The nanobody covered a face of the cobalamin biosynthesis protein CbiX from Nitrosomonadales where two helices flank a strand and its neighboring loops. Histidine, tyrosine, methionine and several prolines lay there among charged side chains. The structures were models, and whether a change strengthened, weakened or maintained binding was decided by computation, not measurement.

Target sequence: MASAIILFAHGARDPEWARPFHGILARLQQILPDTPVMVAYLECVQPTLADAVTQLAEEGTTSITLIPMFLARGGHLKEDLPKRLDLIRQQHPELNFNISPAIGEVDAILQNLADWVYQEHQRNKKPA

Starting nanobody: EVQLVESGGGLVQAGGSLRLSCVASGIIFRRSALAWYRQPPGNERDWVATILGKKATYADSVKGRFTVSRDNAKNTLYLQMNSLEPEDTATYYCWDNNNGIWGQGTLVTVSS

Structure prediction before any mutation:
Amino acid sequence: MASAIILFAHGARDPEWARPFHGILARLQQILPDTPVMVAYLECVQPTLADAVTQLAEEGTTSITLIPMFLARGGHLKEDLPKRLDLIRQQHPELNFNISPAIGEVDAILQNLADWVYQEHQRNKKPA
Amino acid sequence: EVQLVESGGGLVQAGGSLRLSCVASGIIFRRSALAWYRQPPGNERDWVATILGKKATYADSVKGRFTVSRDNAKNTLYLQMNSLEPEDTATYYCWDNNNGIWGQGTLVTVSS
């Protein structure tokens, strides 16, 4: 069974906006050198989620782990992603999609963010 | 490790054509979404075209005039620019979406 990972992010006109996701991709490739990993976007920037799925399917992928790279739930996650997934499933009925919670809904990630915020605050409290 | 090197820029008269190349090293070229951006003098960098696999997409301002393509055997991305206008004057950059890297750029000057 050939599996792949899609890091699904909002996108922005400036491609430098996506730098953190490239950092995550690089770290994943060190752990999973034989697993395809792609960053795909909701808007503004290519590739779209649909295009990334089509490319992976053409390369023989049968199972995709889709990671929504969003801290907060907004209209995009509540409305846009389900609609896009419905269309994609219709075009690729043989693909198995494993959609994770958005990163902002993952306890371990929230804990790491809180720890970092705490350390940053402590750094600002140190006497001059 | 990962490098993108553009070439093919230069001076060309309006209405002319030019072909840019971007040679990649150290990437899985066929899986990358590769793009061209351009930065006109004194302006921000603008998206021009993206290719993933065989699918190409273009900014409205260049549709019908520019064609992006790739040669996986040579790890090379191309931009064929036809019917050039002075407004196409810019430094052109290639971009690898998977690795988050830019090339150094190649200057295109279109004279009226």
């Amino acid at each position: 069974m050939a599996s792949a990972i899609i890091l699904f992010a909002h996108g922005a006109r400036d491609p430098e906006w996506a730098r953190p996701f490239h950092g995550i991709l690089a770290r994943l490739q060190q752990i999973l050198p034989d697993t395809p990993v792609m960053v795909a976007y909701l808007e503004c920037v290519q590739p779209t989620l649909a295009d990334a799925v089509t490319q992976l399917a053409e390369e023989g992928t049968t199972s995709i782990t889709l990671i929504p790279m969003f801290l907060a739930r907004g209209g995009h996650l509540k409305e846009d992603l389900p609609k896009r997934l419905d269309l994609i499933r219709q075009q690729h009925p043989e693909l198995n999609f494993n959609i994770s919670p958005a990163i902002g809904e993952v306890d371990a990630i929230l804990q790491n963010l809180a720890d970092w915020v705490y350390q940053e605050h402590q750094r600002n409290k140190k006497p001059a | 490790e990962v490098q993108l090197v553009e070439s093919g820029g230069g001076l060309v008269q309006a209405g002319g054509s030019l072909r840019l190349s971007c040679v990649a090293s150290g990437i899985i070229f066929r899986r990358s979404a590769l793009a061209w951006y351009r930065q006109p003098p004194g302006n921000e960098r603008d998206w021009v075209a993206t290719i993933l696999g065989k699918k190409a997409t273009y900014a409205d301002s260049v549709k019908g005039r520019f064609t992006v393509s790739r040669d996986n055997a040579k790890n090379t991305l191309y931009l064929q620019m036809n019917s050039l206008e002075p407004e196409d004057t810019a430094t052109y950059y290639c971009w690898d979406n998977n690795n988050g890297i830019w090339g150094q750029g190649t200057l295109v000057t279109v004279s009226s």

Residues are numbered sequentially along each chain, not by an antibody scheme. Every replacement was in the binder, and each round was built on and compared with the reference, the best design up to that point.

When Leu52→Glu/Trp95→Val/Gly100→Tyr was modeled in the first round, the complex was greatly destabilized. No reliable pose emerged. Leu52 in CDR2 had rested against the target's Met38, Pro47, Asp51 and Gln55, and Trp95 in CDR3 against its Pro15 and His22. Placing an acid beside Asp51 or shrinking the tryptophan could each have been costly.

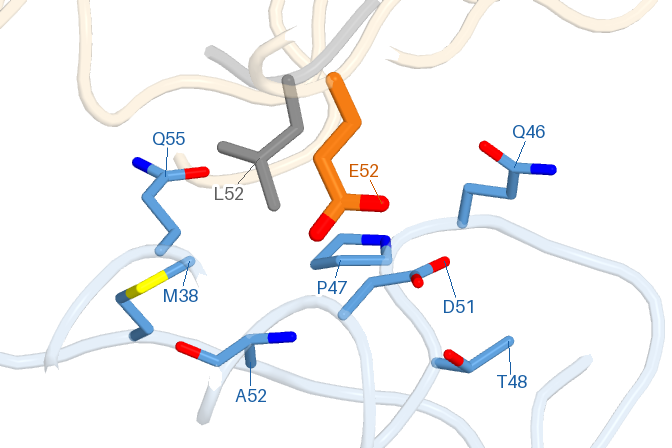
Leu52→Glu near the target's Met38, Pro47 and Asp51, with the old side chain gray, the new one orange and target residues blue. Only one of the repeated predictions is pictured each time, with dashes for its possible hydrogen bonds; the description keeps to bonds found in a majority of the models.

Arg30→Leu/Asn97→Asp/Asn98→Tyr showed a gain in predicted affinity and became the reference. In CDR3, Asp97 kept the hydrogen bond to the target's Tyr41 and traded one to the Val39 backbone for an extra bond to His22. Tyr98 still lay against the target's Leu25 and now hydrogen-bonded to its Gln29. Position 30 stayed marginal, so the CDR3 pair seemed the likelier cause.

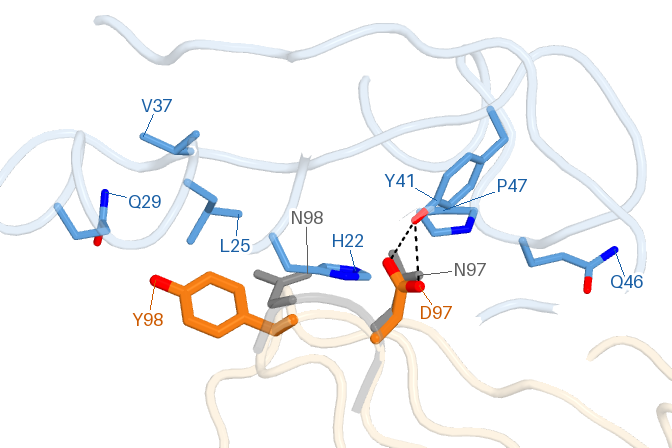
Asn97→Asp/Asn98→Tyr with the target's His22, Leu25, Gln29 and Tyr41.

Thr50→Tyr/Gly53→Leu/Lys55→Asn was predicted to be far weaker than the reference and could not be placed with confidence. These CDR2 replacements removed the lysine's salt bridge to the target's Asp51 and put a bulky ring where threonine had fitted against its Gln46.

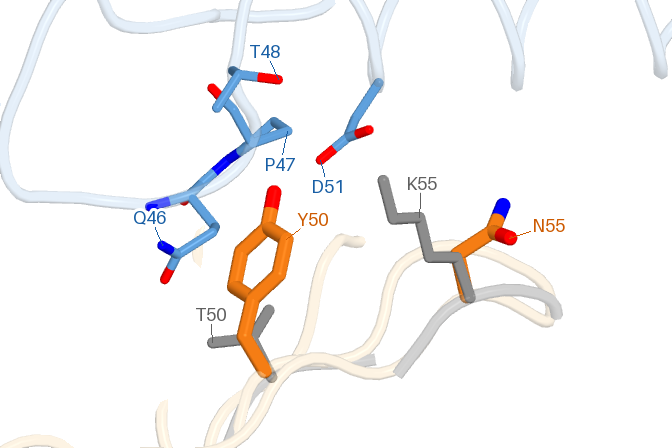
Lys55→Asn/Thr50→Tyr laid onto the reference pose, near the target's Gln46 and Asp51.

Introducing Arg31→Lys in CDR1 sharply lowered predicted binding. Arginine had lain across the target's Pro36 and Met38 and formed a salt bridge with Glu59. Lysine only grazed the first two and lost the bridge, while the binder's Asp97 lost a hydrogen bond to the target's His22. Positive charge was evidently not enough; arginine's reach and flat end probably mattered.

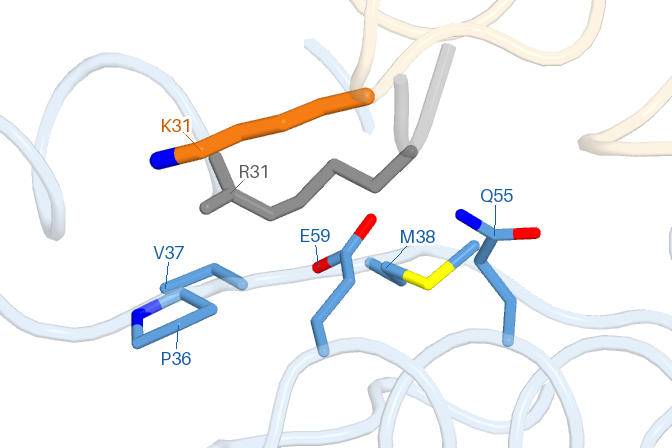
Arg31→Lys beside the target's Pro36, Met38 and Glu59.

The computed effect of Arg31→Phe/Thr50→Arg/Gly100→Asn was strongly unfavorable. It gave up the salt bridge to the target's Glu59 and may have crowded Gln46, but without a dependable pose the replacements could not be judged separately.

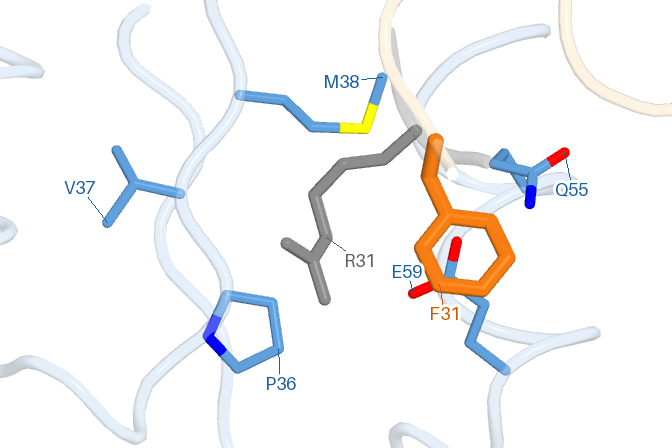
Arg31→Phe laid onto the reference pose, near the target's Pro36, Met38 and Glu59.

When Gly100→Gln was modeled, the complex was stabilized, and the variant became the reference. Glycine had offered only a backbone hydrogen bond to the target's Arg19. Glutamine kept it, settled against Arg19 and His22, and hydrogen-bonded to the histidine. The binder's Trp95 also gained contact with the target's Glu16. A neutral, polar side chain apparently filled unused space along this helix.

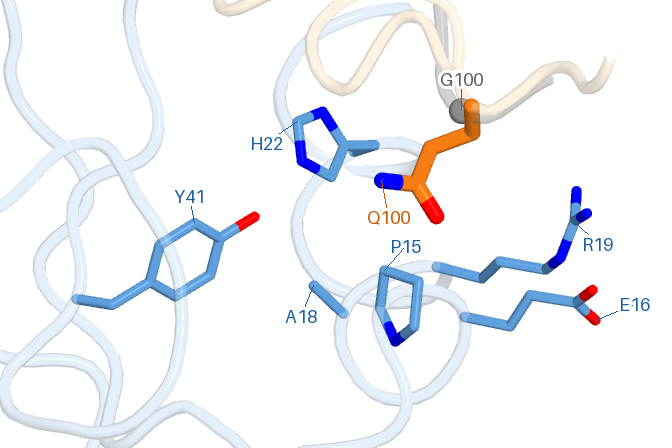
Gly100→Gln beside the target's Arg19 and His22.

Thr50→Tyr/Leu52→Ser/Gln100→Arg suffered a large loss in predicted affinity. No trustworthy pose was found. Serine offered little of the leucine's nonpolar surface to the target's Met38 and Pro47, and the new arginine may have been repelled by the target's Arg19.

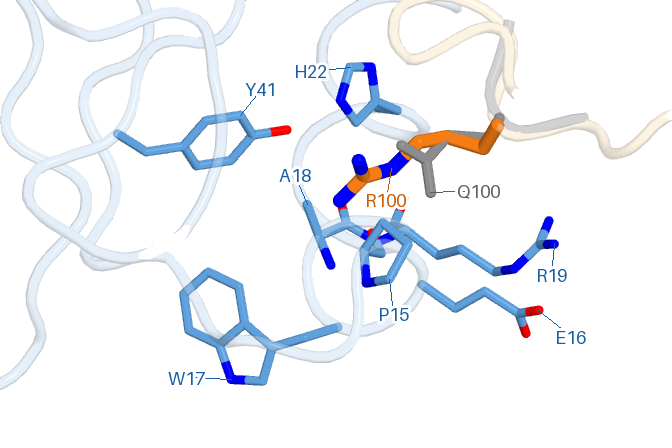
Gln100→Arg laid onto the reference pose, near the target's Arg19 and His22.

Against the reference, Leu52→Phe/Gly53→Glu/Asp97→Thr was computed to be much weaker. Phenylalanine kept the leucine's partners and added the target's Gln46, but Glu53 brought a negative charge close to the target's Glu58. Thr97 lost the hydrogen bonds to the target's His22 and Tyr41. Repulsion and lost bonds plausibly outweighed the extra contact.

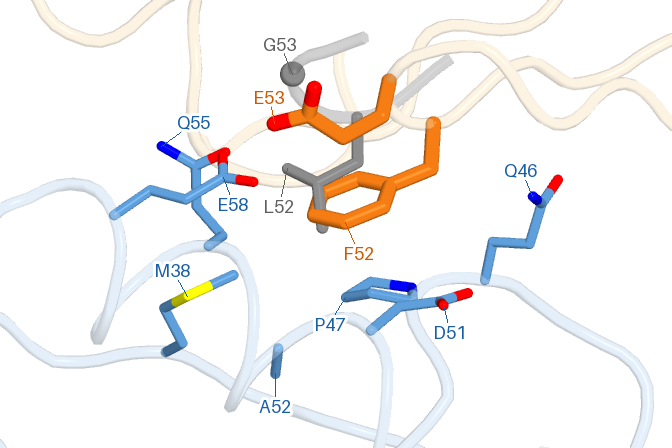
Leu52→Phe/Gly53→Glu with the target's Met38, Gln46, Pro47 and Glu58.

Introducing Tyr98→Gln left predicted binding essentially intact, and the reference stayed. Glutamine gave up the target's Leu25 and Gln29 but hydrogen-bonded to the backbone of its Val37, and a salt bridge appeared between the binder's Asp46 and the target's Arg13. The ring seemed dispensable, though the new contacts may have compensated.

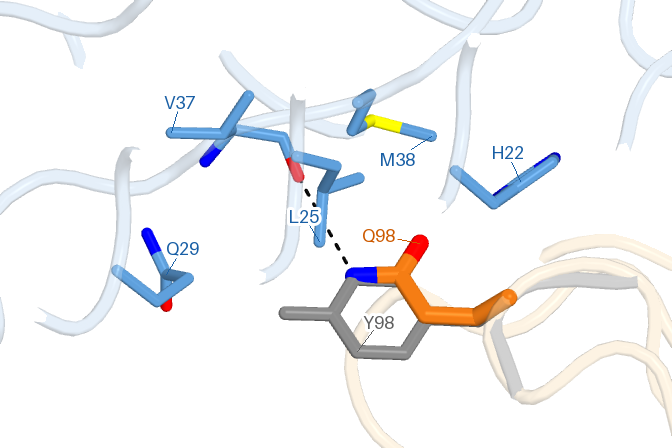
Tyr98→Gln near the target's Leu25, Gln29 and Val37.

Asp97→Asn/Tyr98→His/Gln100→Lys was highly unfavorable for modeled binding and yielded no credible pose. Around the target's His22 and Arg19, it removed a negative charge and added a positive one, probably a poor match for that stretch of helix.

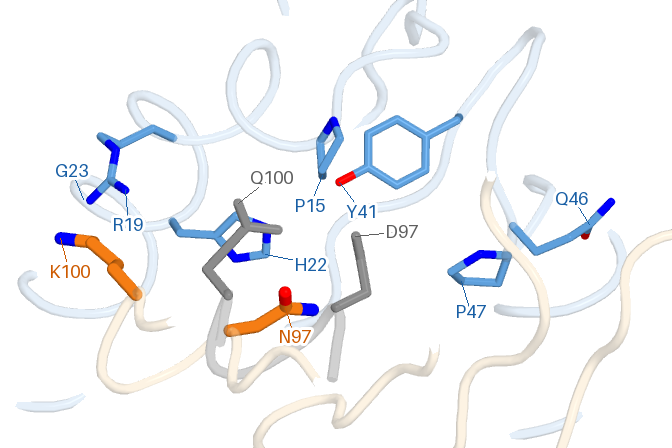
Gln100→Lys/Asp97→Asn with the target's Arg19, His22 and Tyr41.

Modeling Phe29→Ser/Arg31→Tyr/Asn99→Arg gave a more stable complex, which became the reference. Tyr31 gave up the salt bridge yet spread over the target's Pro36, Met38, Gln55, Leu56 and Glu59. As with lysine earlier, coverage of this partly nonpolar patch seemed to matter more than charge. Binder positions 29 and 99 made no steady target contact before or after, although indirect contributions could not be excluded.

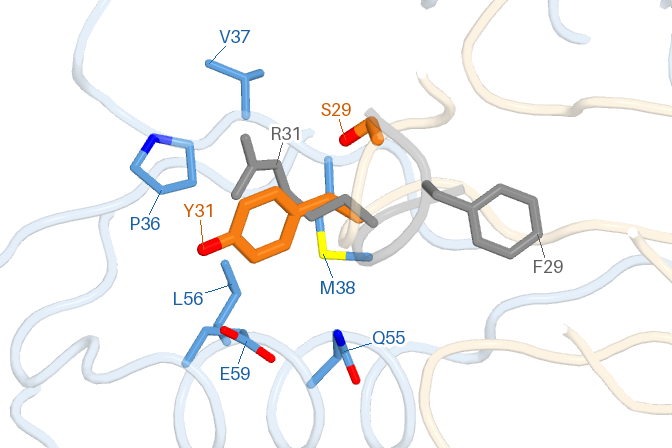
Arg31→Tyr/Phe29→Ser with the target's Pro36, Met38, Leu56 and Glu59.

Tyr31→Leu/Gly53→Asn/Lys55→Arg showed a steep drop in predicted affinity, and its placement was uncertain. It removed the broad ring, added a side chain near the target's Gln55 and reshaped the partner of its Asp51. Any of these could have contributed.

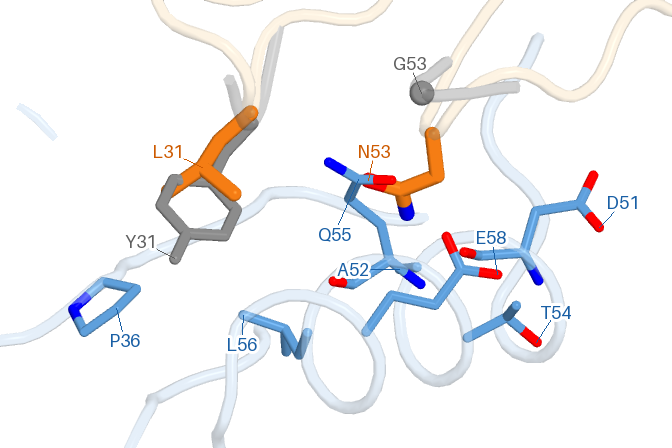
Tyr31→Leu/Gly53→Asn laid onto the reference pose, near the target's Pro36, Gln55 and Leu56.

Gln100→Tyr was predicted to be weaker than the reference. The ring touched more of the helix and hydrogen-bonded to the target's backbone at Pro15, Glu16, Ala18 and Arg19. However, the glutamine's bond to His22 disappeared, the binder's Asp97 lost the target's Tyr41, and Trp95 lost Glu16. The larger residue apparently gained contacts at its neighbors' expense.

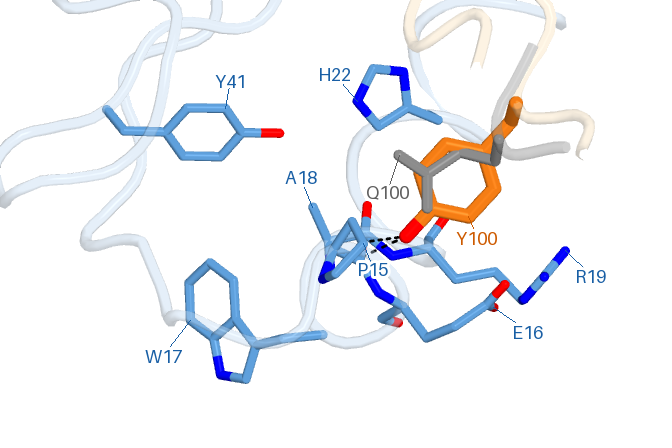
Gln100→Tyr beside the target's Pro15, Glu16, Ala18, Arg19 and His22.

Introducing Leu30→Val/Asp97→Glu/Tyr98→His left expected binding about the same, so it was not carried forward. Glu97 preserved the hydrogen bonds to the target's His22 and Tyr41 and also reached Pro47, suggesting that either acid could serve. His98 kept the contact with the target's Leu25, and Val30 kept a backbone bond to its Gln55 while touching Glu59.

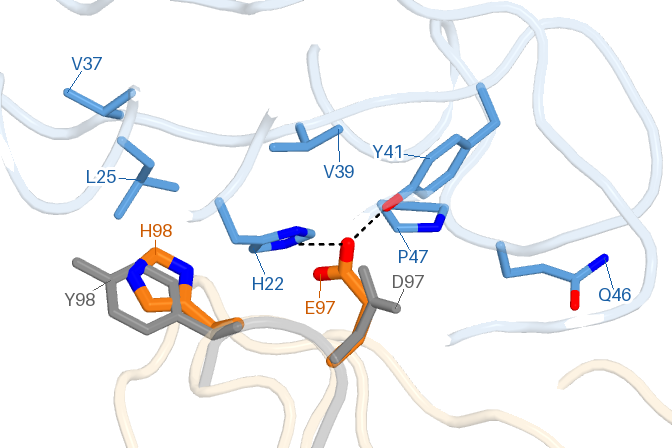
Asp97→Glu/Tyr98→His with the target's His22, Leu25, Tyr41 and Pro47.

For Tyr31→Leu/Thr50→Arg/Tyr98→Thr, the predicted effect was very unfavorable. Leu31 held the target's Pro36, Met38 and Leu56 but fell short of Gln55 and Glu59, and Thr98 left Leu25. Arg50 added contact with the target's Val45, yet the binder's Leu30 and Gln100 lost hydrogen bonds to Gln55 and His22 respectively. The damage appeared to be spread across the interface.

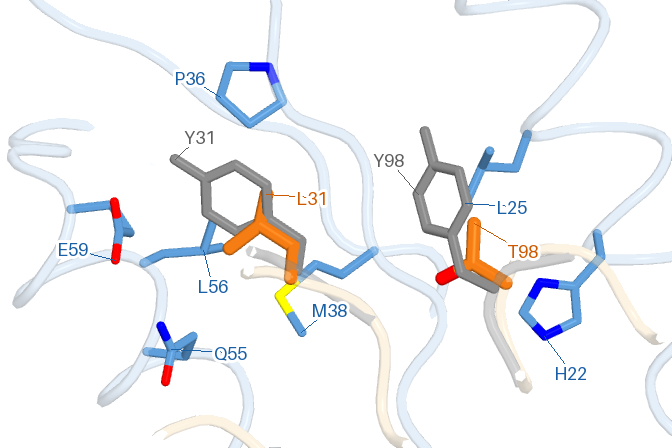
Tyr31→Leu/Tyr98→Thr with the target's Leu25, Pro36, Met38 and Leu56.

When Tyr98→Leu was modeled, the complex was practically unaffected, and the reference was retained. Leucine took over the contact with the target's Leu25, and its backbone hydrogen-bonded to His22. Together with the glutamine and histidine variants, this suggested a tolerant position.

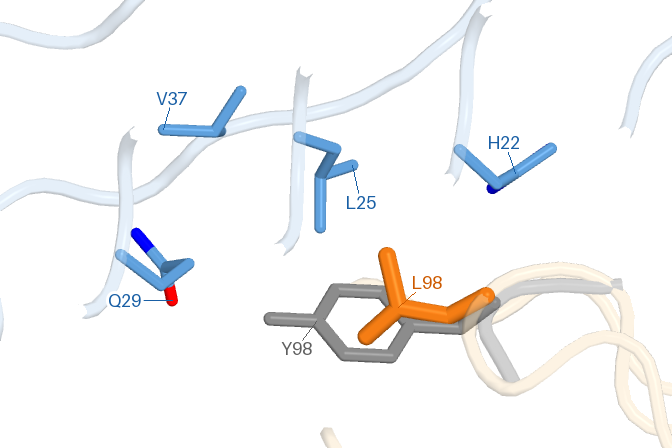
Tyr98→Leu beside the target's His22 and Leu25.

Ile28→Thr/Tyr31→Asn/Gln100→Gly came with a major loss in computed affinity. Asn31 touched only Met38 of the target patch that tyrosine had covered, and Gly100 kept just the backbone bond to the target's Arg19. Binder position 28 made no steady contact either way, so the two shortened interface residues were the likely cause.

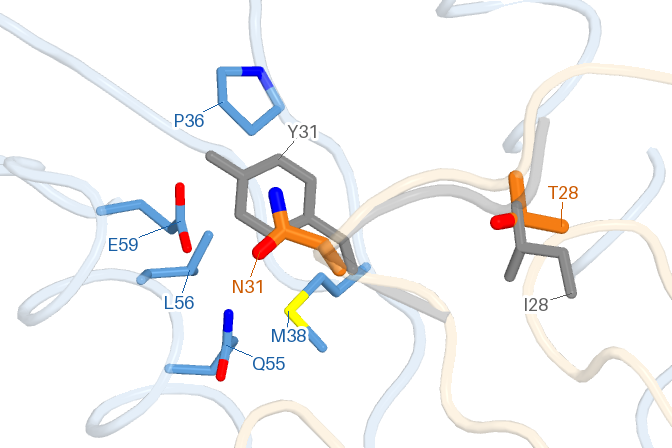
Tyr31→Asn/Ile28→Thr with the target's Pro36, Met38 and Leu56.

Relative to the reference, Tyr31→Phe/Gly53→Thr/Trp95→Leu was modeled as far weaker, with no convincing pose. Phenylalanine lacked only the hydroxyl, whereas leucine removed much of the surface that had met the target's Pro15 and Glu16. With position 53 also changed, the result did not show that the hydroxyl was needed.

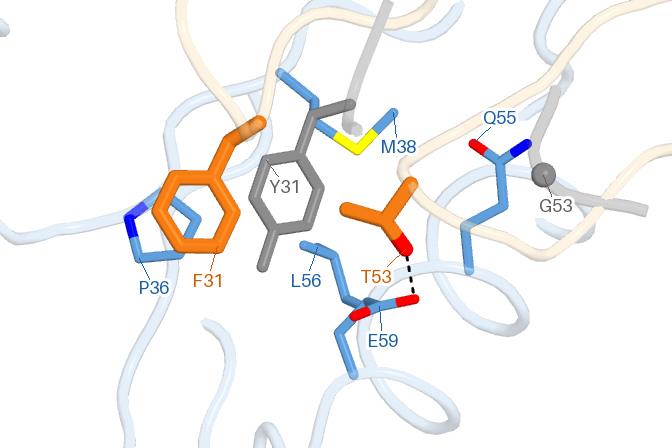
Tyr31→Phe/Gly53→Thr laid onto the reference pose, near the target's Pro36, Met38 and Gln55.

Introducing Ser29→Phe/Arg99→Asn/Gln100→Gly greatly lowered predicted binding. All three restored starting residues, but only position 100 had been in steady contact. Its side-chain contacts with the target's Arg19 and His22 vanished, as did the contact between the binder's Trp95 and the target's Glu16. This agreed with the earlier gain from glutamine alone, though the other reversions may have added to the loss.

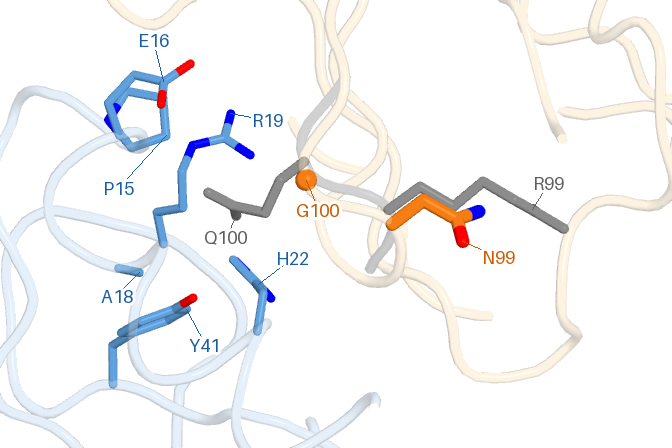
Gln100→Gly/Arg99→Asn with the target's Glu16, Arg19 and His22.

The best design came from the eleventh round and carried Phe29→Ser/Arg30→Leu/Arg31→Tyr/Asn97→Asp/Asn98→Tyr/Asn99→Arg/Gly100→Gln. Its interface was confidently modeled, and it was predicted to bind far better than the starting nanobody.

Final sequence: EVQLVESGGGLVQAGGSLRLSCVASGIISLYSALAWYRQPPGNERDWVATILGKKATYADSVKGRFTVSRDNAKNTLYLQMNSLEPEDTATYYCWDDYRQIWGQGTLVTVSS

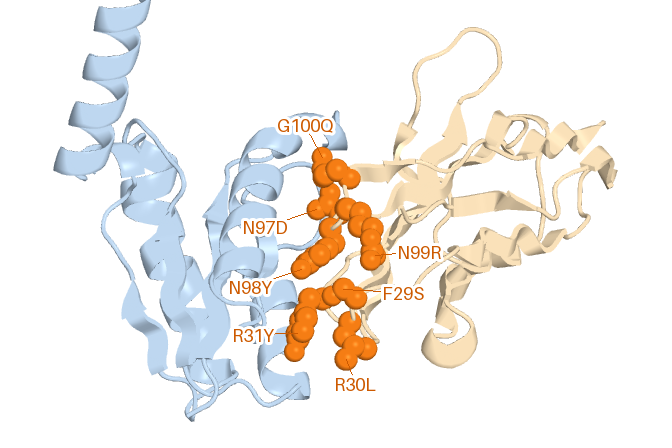
The final complex, with the target pale blue, the binder pale orange and side chains that differ from the start shown as orange spheres.

The predictions favored a broad side chain at binder position 31, with tyrosine in the best design, covering the target's Pro36, Met38 and Leu56. In CDR3 they favored an acid at 97, bonded to the target's His22 and Tyr41, and glutamine at 100 against its Arg19 and His22. Position 98 accepted several kinds of side chain.

Designs that fared well also kept Trp95 against the target's Pro15, Thr50 against Gln46, Leu52 against Met38 and Pro47, Lys55 paired with Asp51, and glycine at 53, although none of these was tested alone. The binder's framework residues Tyr37 and Trp102 also met Pro15 and were never varied. The predictions argued against lysine or small residues at 31 and against glycine or tyrosine at 100. Less directly, they disfavored acids near the target's Asp51 and Glu58, positive charge beside its Arg19, and added bulk at binder position 50.